# Side-chain requirements of a nanobody against a DUF4286 protein

An alanine near the end of a helix was the focal point of the modelled site on the target, a DUF4286 domain-containing protein from Cytophagales. Two loops of the starting nanobody (VHH) converged on this small residue, which offered both a packing surface and a backbone hydrogen bond. Structures and outcomes alike were computed, with nothing measured in a laboratory.

Target sequence: MILYNVTSSIEPEIADEWLVFMRETHMPEVMATGFFIRSQLCRLLDEEEGGITYAAQYYCTSLEQLEEYQRVCAPGLRTDLEIRFPGQYVSFRTVLEVVE

Starting nanobody: QVQLQESGGGLVQPGGSLRLSCAASGFRFKVYYMSWVRQAPGEGREWVSGIRVPGNSTDYADSVKGRFTIARDNVKNTLYLLMDSLKSDDTAVYYCAKPGGGDIYVTSDTDASWGQGTQVTVSS

Here is the predicted structure of the unmutated complex.
């Protein structure tokens, strides 16, 4: 099982709006590509200085499936998010193997 | 607004062929898993086939494998179902479906979008 983890640091002024868009639009659209079997959105706790950070986490069955998603779907979906919140967040991506 | 318009249904004899089309608009068709779902009179909806982008990854229900072919045109935003070797059991209203972010088989996805459907009748 592969975990595609997208950690985003969000400007406080738009954080509520970001959360709504992620839950109601963006993450459902990622799931609707058919490359992932499950997703979850987590907030980072114990951040210094009132930072606002979310981890959008997507599960897929193989690296090959994730690589195809990244090639075909991800550029457009990332662009949609940037158009909606231009310059108002920064994202960091990690690819993990679930060992349990 | 999401819009899905099915066409190409009709009356056909057993062993015949039909090509269904679904014109899509109001969403980014070229990134979505798309499905055909059918509903026979008095029955629940049955997932038939689905296709990922760009069009080389396809899934079929066992009841239609080897007889039906799903395809997509990502330039024209159109989904197709090529149905060969039709049987009376294939008689149903066929729907084009866009998943809402839940189950990609869409039959239990309350946020899925559907077209009006096109009737396929296989009768001698």
């Amino acid at each position: 099982m592969i975990l595609y983890n997208v950690t985003s640091s969000i400007e406080p002024e738009i954080a509520d709006e970001w959360l709504v868009f992620m839950r109601e639009t963006h993450m459902p659209e990622v799931m609707a590509t058919g490359f992932f079997i499950r997703s979850q959105l987590c907030r980072l706790l114990d951040e210094e200085e009132g930072g606002i950070t979310y981890a959008a986490q997507y599960y897929c069955t193989s690296l090959e499936q994730l690589e195809e998603y990244q090639r075909v779907c991800a550029p457009g979906l990332r662009t949609d998010l940037e158009i909606r919140f231009p310059g108002q967040y920064v994202s960091f991506r990690t690819v993990l193997e679930v060992v349990e | 607004q999401v819009q899905l318009q099915e066409s190409g249904g009709g009356l056909v004899q057993p062993g015949g062929s039909l090509r269904l089309s679904c014109a899509a608009s109001g969403f980014r068709f070229k990134v979505y898993y798309m499905s055909w779902v059918r509903q026979a009179p008095g029955e629940g909806r049955e997932w038939v086939s689905g296709i990922r982008v760009p069009g080389n990854s396809t899934d079929y229900a066992d009841s239609v494998k080897g007889r039906f072919t799903i395809a997509r045109d990502n330039v024209k935003n159109t989904l197709y179902l090529l149905m060969d070797s039709l049987k009376s059991d294939d008689t149903a209203v066929y729907y084009c479906a866009k998943p809402g972010g839940g189950d990609i088989y869409v039959t239990s996805d309350t946020d899925a979008s559907w077209g009006q459907g096109t009737q396929v009748t296989v009768s001698s």

Residues were numbered sequentially along each chain, without an antibody numbering scheme. In the starting model, the alanine, target A32, lay against binder Y32 and P99 and shared a main-chain hydrogen bond with binder Y33. Binder R52 reached the adjoining target loop at G34 and F35. A second helical stretch of the target, including V72, C73, G76 and D80, met binder V53, V31 and R28. Each step made one substitution in the working design, meaning the best design so far, and was judged against it.

## CDR3 and CDR2 against the target helices

Step 1 made P99→G in binder CDR3, and against the working design the variant lost on predicted affinity. Proline had rested on target A32, whereas the glycine variant could not be placed on the target with confidence. Glycine lacks both the nonpolar ring and the backbone restraint of proline, and either loss may have mattered. P99 was retained.

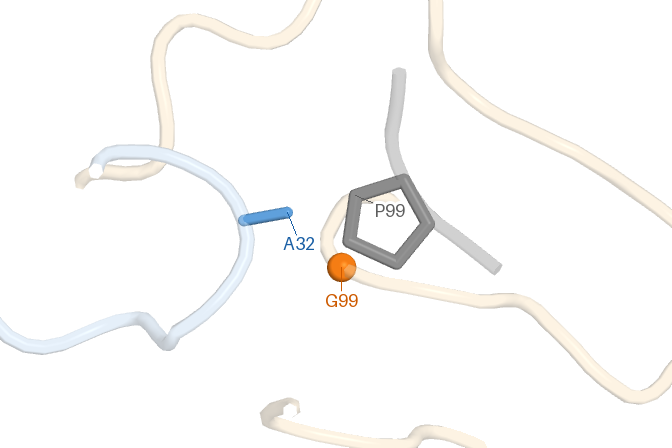
Binder P99→G beside target A32, with the old side chain in gray, the new one in orange and target residues in blue. Only one of the repeated predictions is pictured each time, with dashes for its possible hydrogen bonds; the description keeps to bonds found in a majority of the models.

Step 2 set the CDR3 variant I104→T against the working design, and its computed binding was inferior. Isoleucine had only grazed target M31 and G34, yet threonine left the complex without a reliable arrangement. Such light contacts did not explain the result well, although a larger nonpolar side chain may have supported the loop or sheltered the edge of the site. Isoleucine stayed.

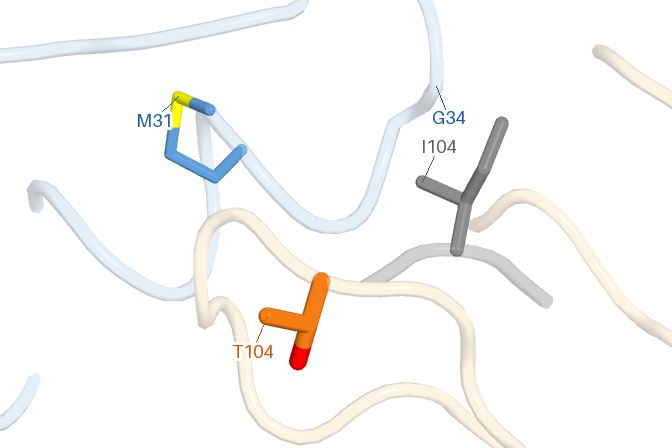
Binder I104→T, laid onto the earlier design's pose, near target M31 and G34.

In step 3, V53→Q in CDR2 pushed predicted binding downward. Valine had made a hydrophobic contact with target V72, and no dependable binding mode emerged with glutamine. A longer side chain ending in a polar amide was probably a poor match for that compact, nonpolar partner. The substitution was dropped.

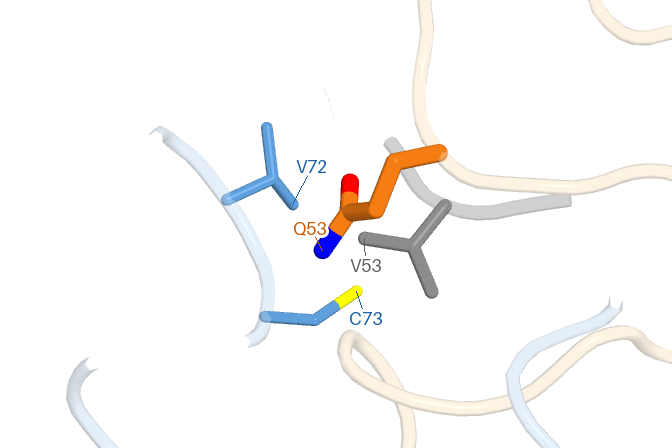
Binder V53→Q with target V72 and C73.

## CDR1 and the neighbouring CDR2 contact

Step 4 made Y32→F in CDR1, and the variant won on predicted affinity. Phenylalanine lay against target E29 and A32 just as tyrosine had, so the contacts alone did not account for the gain. The two residues differ only by a hydroxyl group, which may have been partly shielded from water without finding a hydrogen-bond partner. F32 entered the working design.

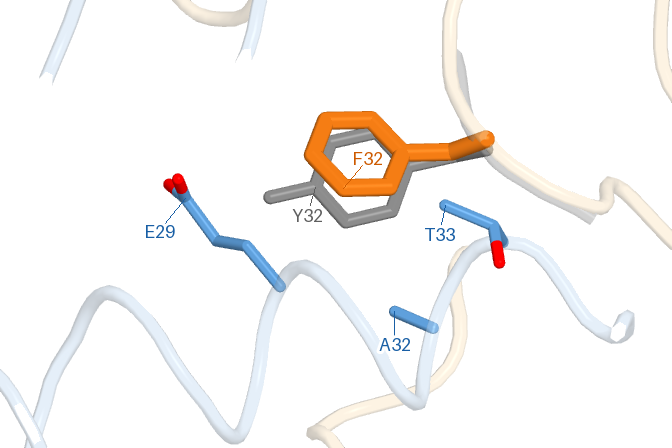
Binder Y32→F with target E29, A32 and T33.

Step 5 compared V53→I with the working design, and its modelled binding was far inferior. Where valine had sat against target V72, the isoleucine variant gave no trustworthy placement. Isoleucine keeps the hydrophobic, β-branched character of valine and adds just one carbon, so the size of the loss suggested a tight limit on space. V53 was kept.

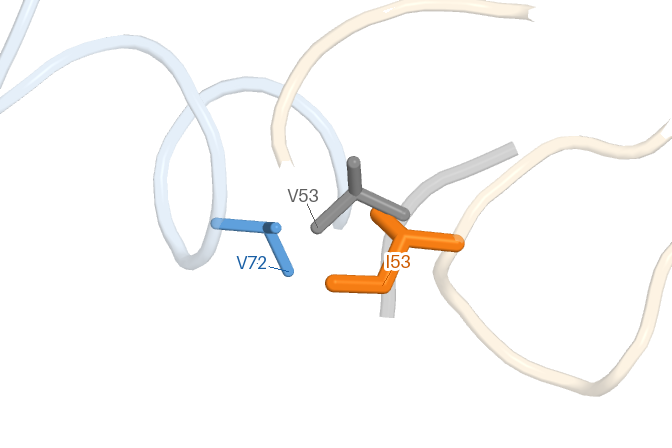
Binder V53→I beside target V72.

In step 6, R28→T in CDR1 drove predicted binding sharply downward. In the working design, arginine lay along target G76 and formed a salt bridge with target D80; with threonine, the position of the nanobody became uncertain. Threonine has neither the reach nor the positive charge to pair with that aspartate, which was the likely cause. Arginine remained.

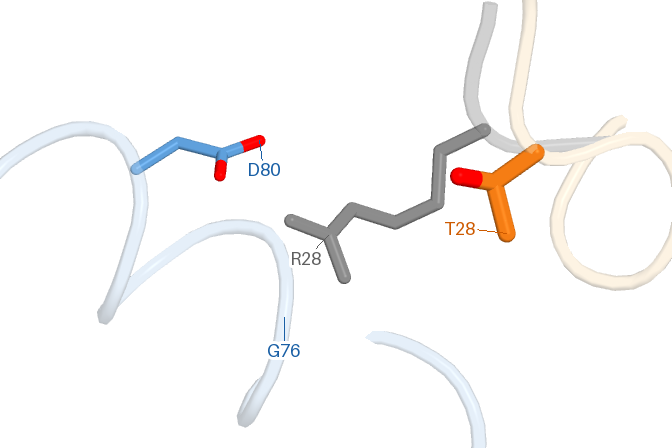
Binder R28→T with target G76 and D80.

Step 7 made Y33→H in CDR1, and the variant lost heavily on predicted affinity. Tyrosine had covered target G34 while its backbone bonded to that of target A32, but histidine yielded no convincing complex. A glycine leaves the main chain exposed, making a good seat for a broad ring, and the smaller, more polar imidazole may have covered it poorly. The working design was unchanged.

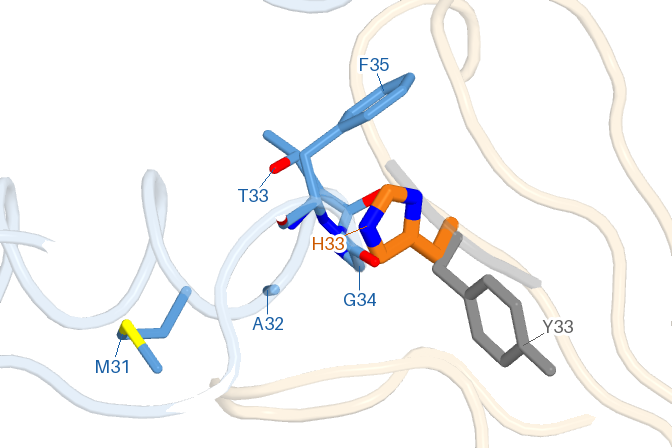
Binder Y33→H, laid onto the earlier design's pose, with target M31, A32, T33, G34 and F35.

Step 8 set Y33→A against the working design, and its computed binding was also far inferior. No reliable model of the complex was obtained, although alanine could in principle form the same backbone hydrogen bond with target A32. This implied that the tyrosine side chain itself mattered, perhaps by covering target G34 and holding the main chain in position. Y33 was retained.

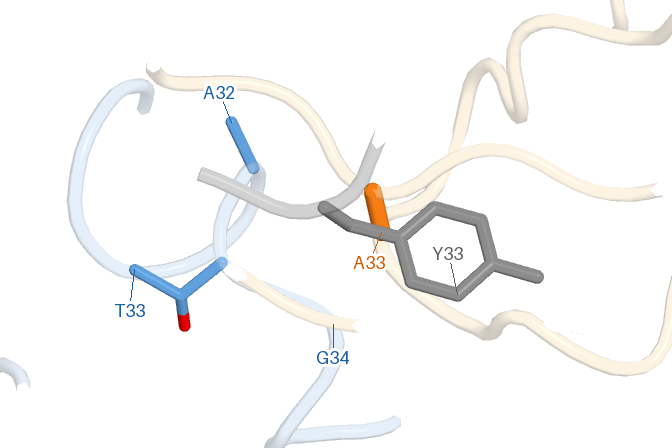
Binder Y33→A with target A32, T33 and G34.

In step 9, V31→I in CDR1 pushed predicted binding upward. Valine had contacted target C73, and isoleucine kept that contact while extending to target L77. Binder R28 also regained a hydrogen bond to the backbone of target G76, seen in the starting model but absent just before this step. The extra carbon probably filled nonpolar space and helped to seat CDR1. The same exchange had been costly at binder position 53, which showed how much a conservative substitution depended on its surroundings. I31 was carried forward with F32.

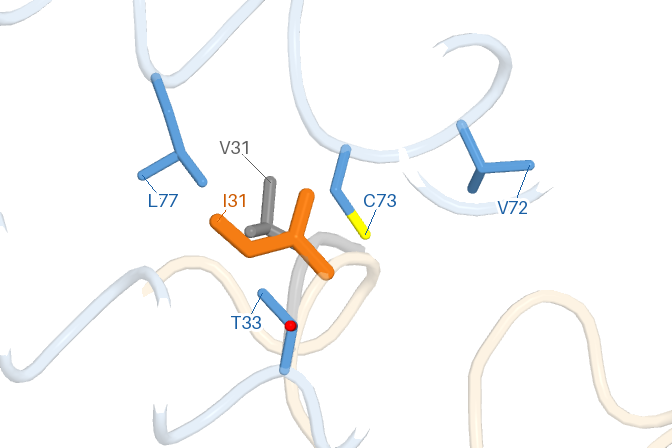
Binder V31→I with target T33, V72, C73 and L77.

## Around the target loop at G34

Step 10 made Y33→L, and against the working design the variant lost on predicted affinity. Leucine preserved the backbone hydrogen bond to target A32 and the contact with G34, and added packing against target A32 and T33. Elsewhere, however, binder R52 lost its hydrogen bond to target G34 and its contact with F35, and binder R28 lost its hydrogen bond to target G76. The local gain appeared to come at the expense of neighbouring interactions that tyrosine had supported. Leucine was not adopted.

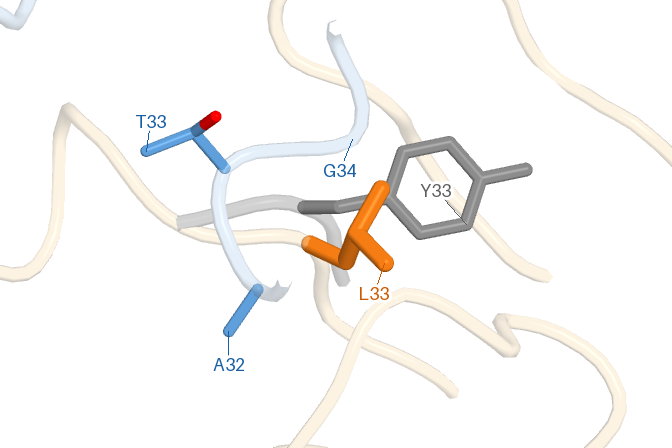
Binder Y33→L with target A32, T33 and G34.

Step 11 compared I104→K with the working design, and its modelled binding was inferior. Isoleucine had brushed target M31 and G34, whereas lysine made no lasting contact with the target. Together with the threonine result, this suggested a preference for a nonpolar side chain, since neither a short polar residue nor a long charged one served as well. I104 stayed in place.

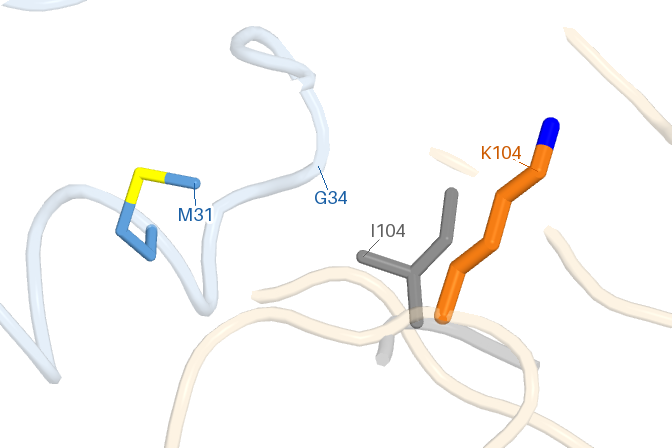
Binder I104→K near target M31 and G34.

In step 12, Y33→P sent predicted binding steeply downward. Tyrosine's backbone bond to target A32 and its packing on G34 gave way to a complex with no well-defined geometry. Proline has no amide hydrogen and restricts the main chain, so it may have disrupted the backbone pairing in addition to removing the aromatic ring. The working design kept tyrosine.

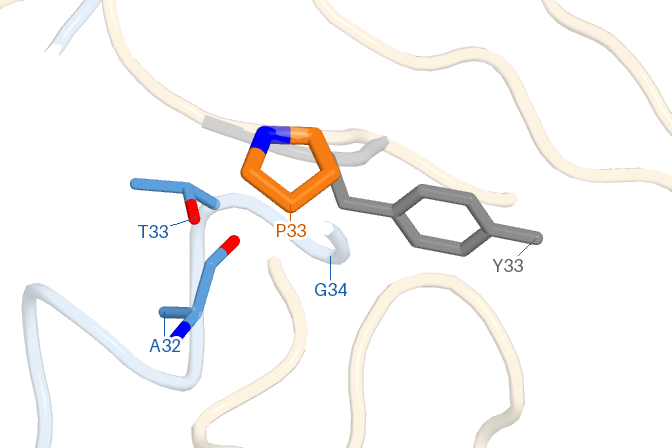
Binder Y33→P, laid onto the earlier design's pose, with target A32, T33 and G34.

## CDR3 near target P28 and CDR2 near target V72

Step 13 made G101→Y in CDR3, and the variant lost by a wide margin on predicted affinity. Glycine had made glancing contact with target P28, M31 and A32, and the tyrosine variant could not be positioned reliably. The loop probably passed too close to the helix here to admit a large ring. G101 was retained.

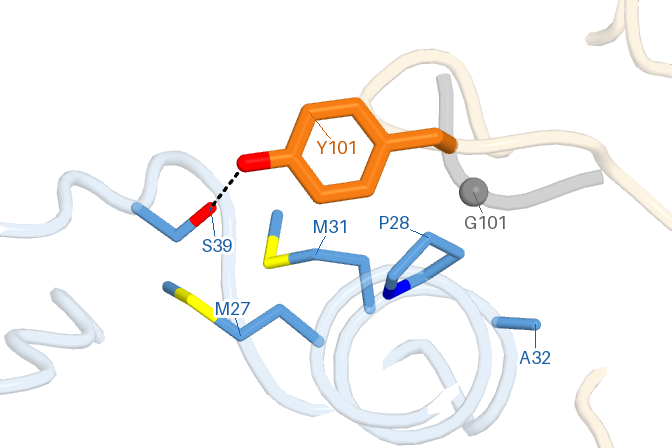
Binder G101→Y with target M27, P28, M31, A32 and S39.

Step 14 set G100→F against the working design, and its computed binding was essentially indistinguishable. Glycine had skimmed target P28, while phenylalanine lightly touched both P28 and A32, and binder I104 settled against target G34. Position 100 evidently had room for a bulky side chain, but the added contacts brought no clear benefit. The substitution was not carried forward.

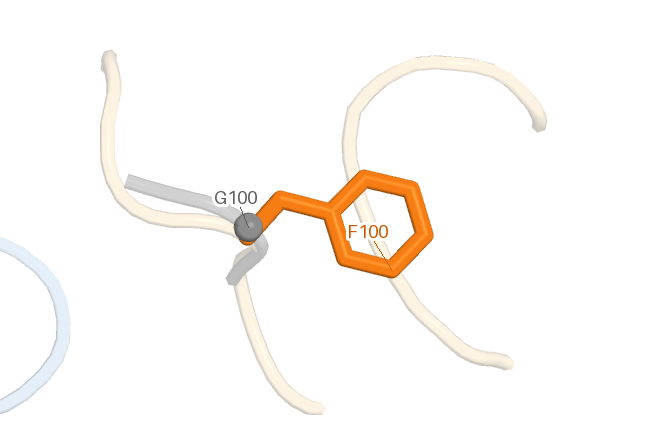
Binder G100→F, with no target residue close enough to be drawn.

In step 15, G101→V pushed predicted binding far downward. In place of glycine's light contacts with target P28, M31 and A32, there was again no credible binding mode. Because valine is much smaller than tyrosine, the two results suggested that position 101 had little room for any side chain, or needed a backbone conformation most accessible to glycine. Glycine remained.

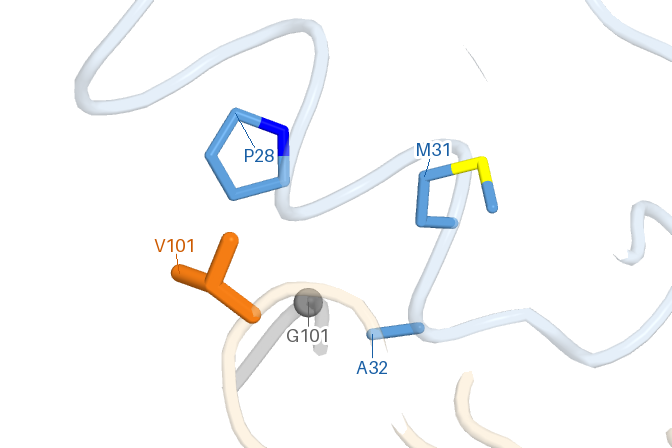
Binder G101→V with target P28, M31 and A32.

Step 16 made G100→N, and against the working design the variant won on predicted affinity. Like glycine, asparagine only grazed target P28. The differences lay elsewhere, as binder R28 gained a salt bridge with target E29 and binder I104 packed against target G34. The I104 contact had also appeared with phenylalanine, without a gain, so the salt bridge or a subtler shift in CDR3 was the more plausible explanation. The contacts did not show how asparagine produced these changes. N100 joined the working design.

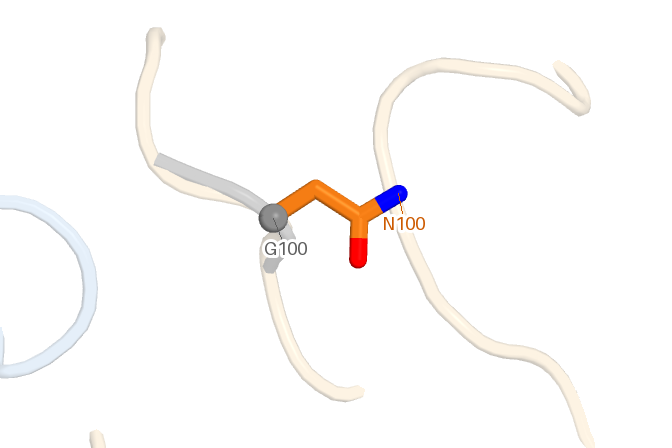
Binder G100→N, with no target residue near enough to be shown.

Step 17 compared V53→M with the working design, and its modelled binding was inferior. Methionine kept valine's contact with target V72 and also reached target F35, so a wider footprint did not ensure a better result. Its flexible chain may have fitted where isoleucine could not, though at some cost in strain or mobility. Every replacement tried here was larger than valine, consistent with a size limit. V53 was kept.

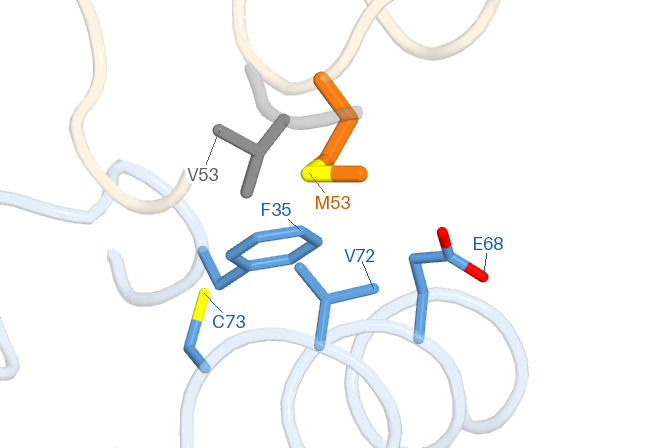
Binder V53→M with target F35, E68, V72 and C73.

## The interface as a whole

The best design of the series combined Y32→F, V31→I and G100→N. Its predicted binding was far better than that of the starting nanobody, although the interface was modelled with only moderate confidence.

Final nanobody: QVQLQESGGGLVQPGGSLRLSCAASGFRFKIFYMSWVRQAPGEGREWVSGIRVPGNSTDYADSVKGRFTIARDNVKNTLYLLMDSLKSDDTAVYYCAKPNGGDIYVTSDTDASWGQGTQVTVSS

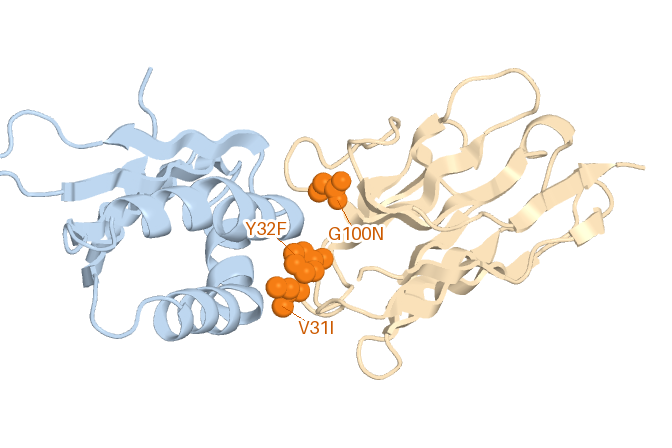
The whole final complex, with the target in pale blue, the binder in pale orange and the side chains that differ from the start as orange spheres.

Around target A32 and G34, the predictions favored aromatic and nonpolar packing beside a backbone hydrogen bond. Binder position 32 did better with phenylalanine than tyrosine, whereas position 33 preferred tyrosine to every alternative tried. In CDR3, they favored proline at 99, glycine at 101 and hydrophobic isoleucine at 104. Position 100 tolerated bulk but did best with asparagine, apparently through indirect effects.

Along the second helical stretch, the predictions favored a long, positively charged arginine at binder position 28, which paired with target D80 and also reached E29. They also favored closely sized aliphatic residues, with isoleucine at 31 against target C73 and L77 and valine at 53 against target V72. Binder R52 engaged target G34 and F35, and binder P54 lay on target E68, but neither was varied.

The substitutions to avoid, on these predictions, were those that added bulk at binder position 53 or 101, made 104 polar or charged, removed the ring at 99, replaced the tyrosine at 33, or took away the reach and charge of 28.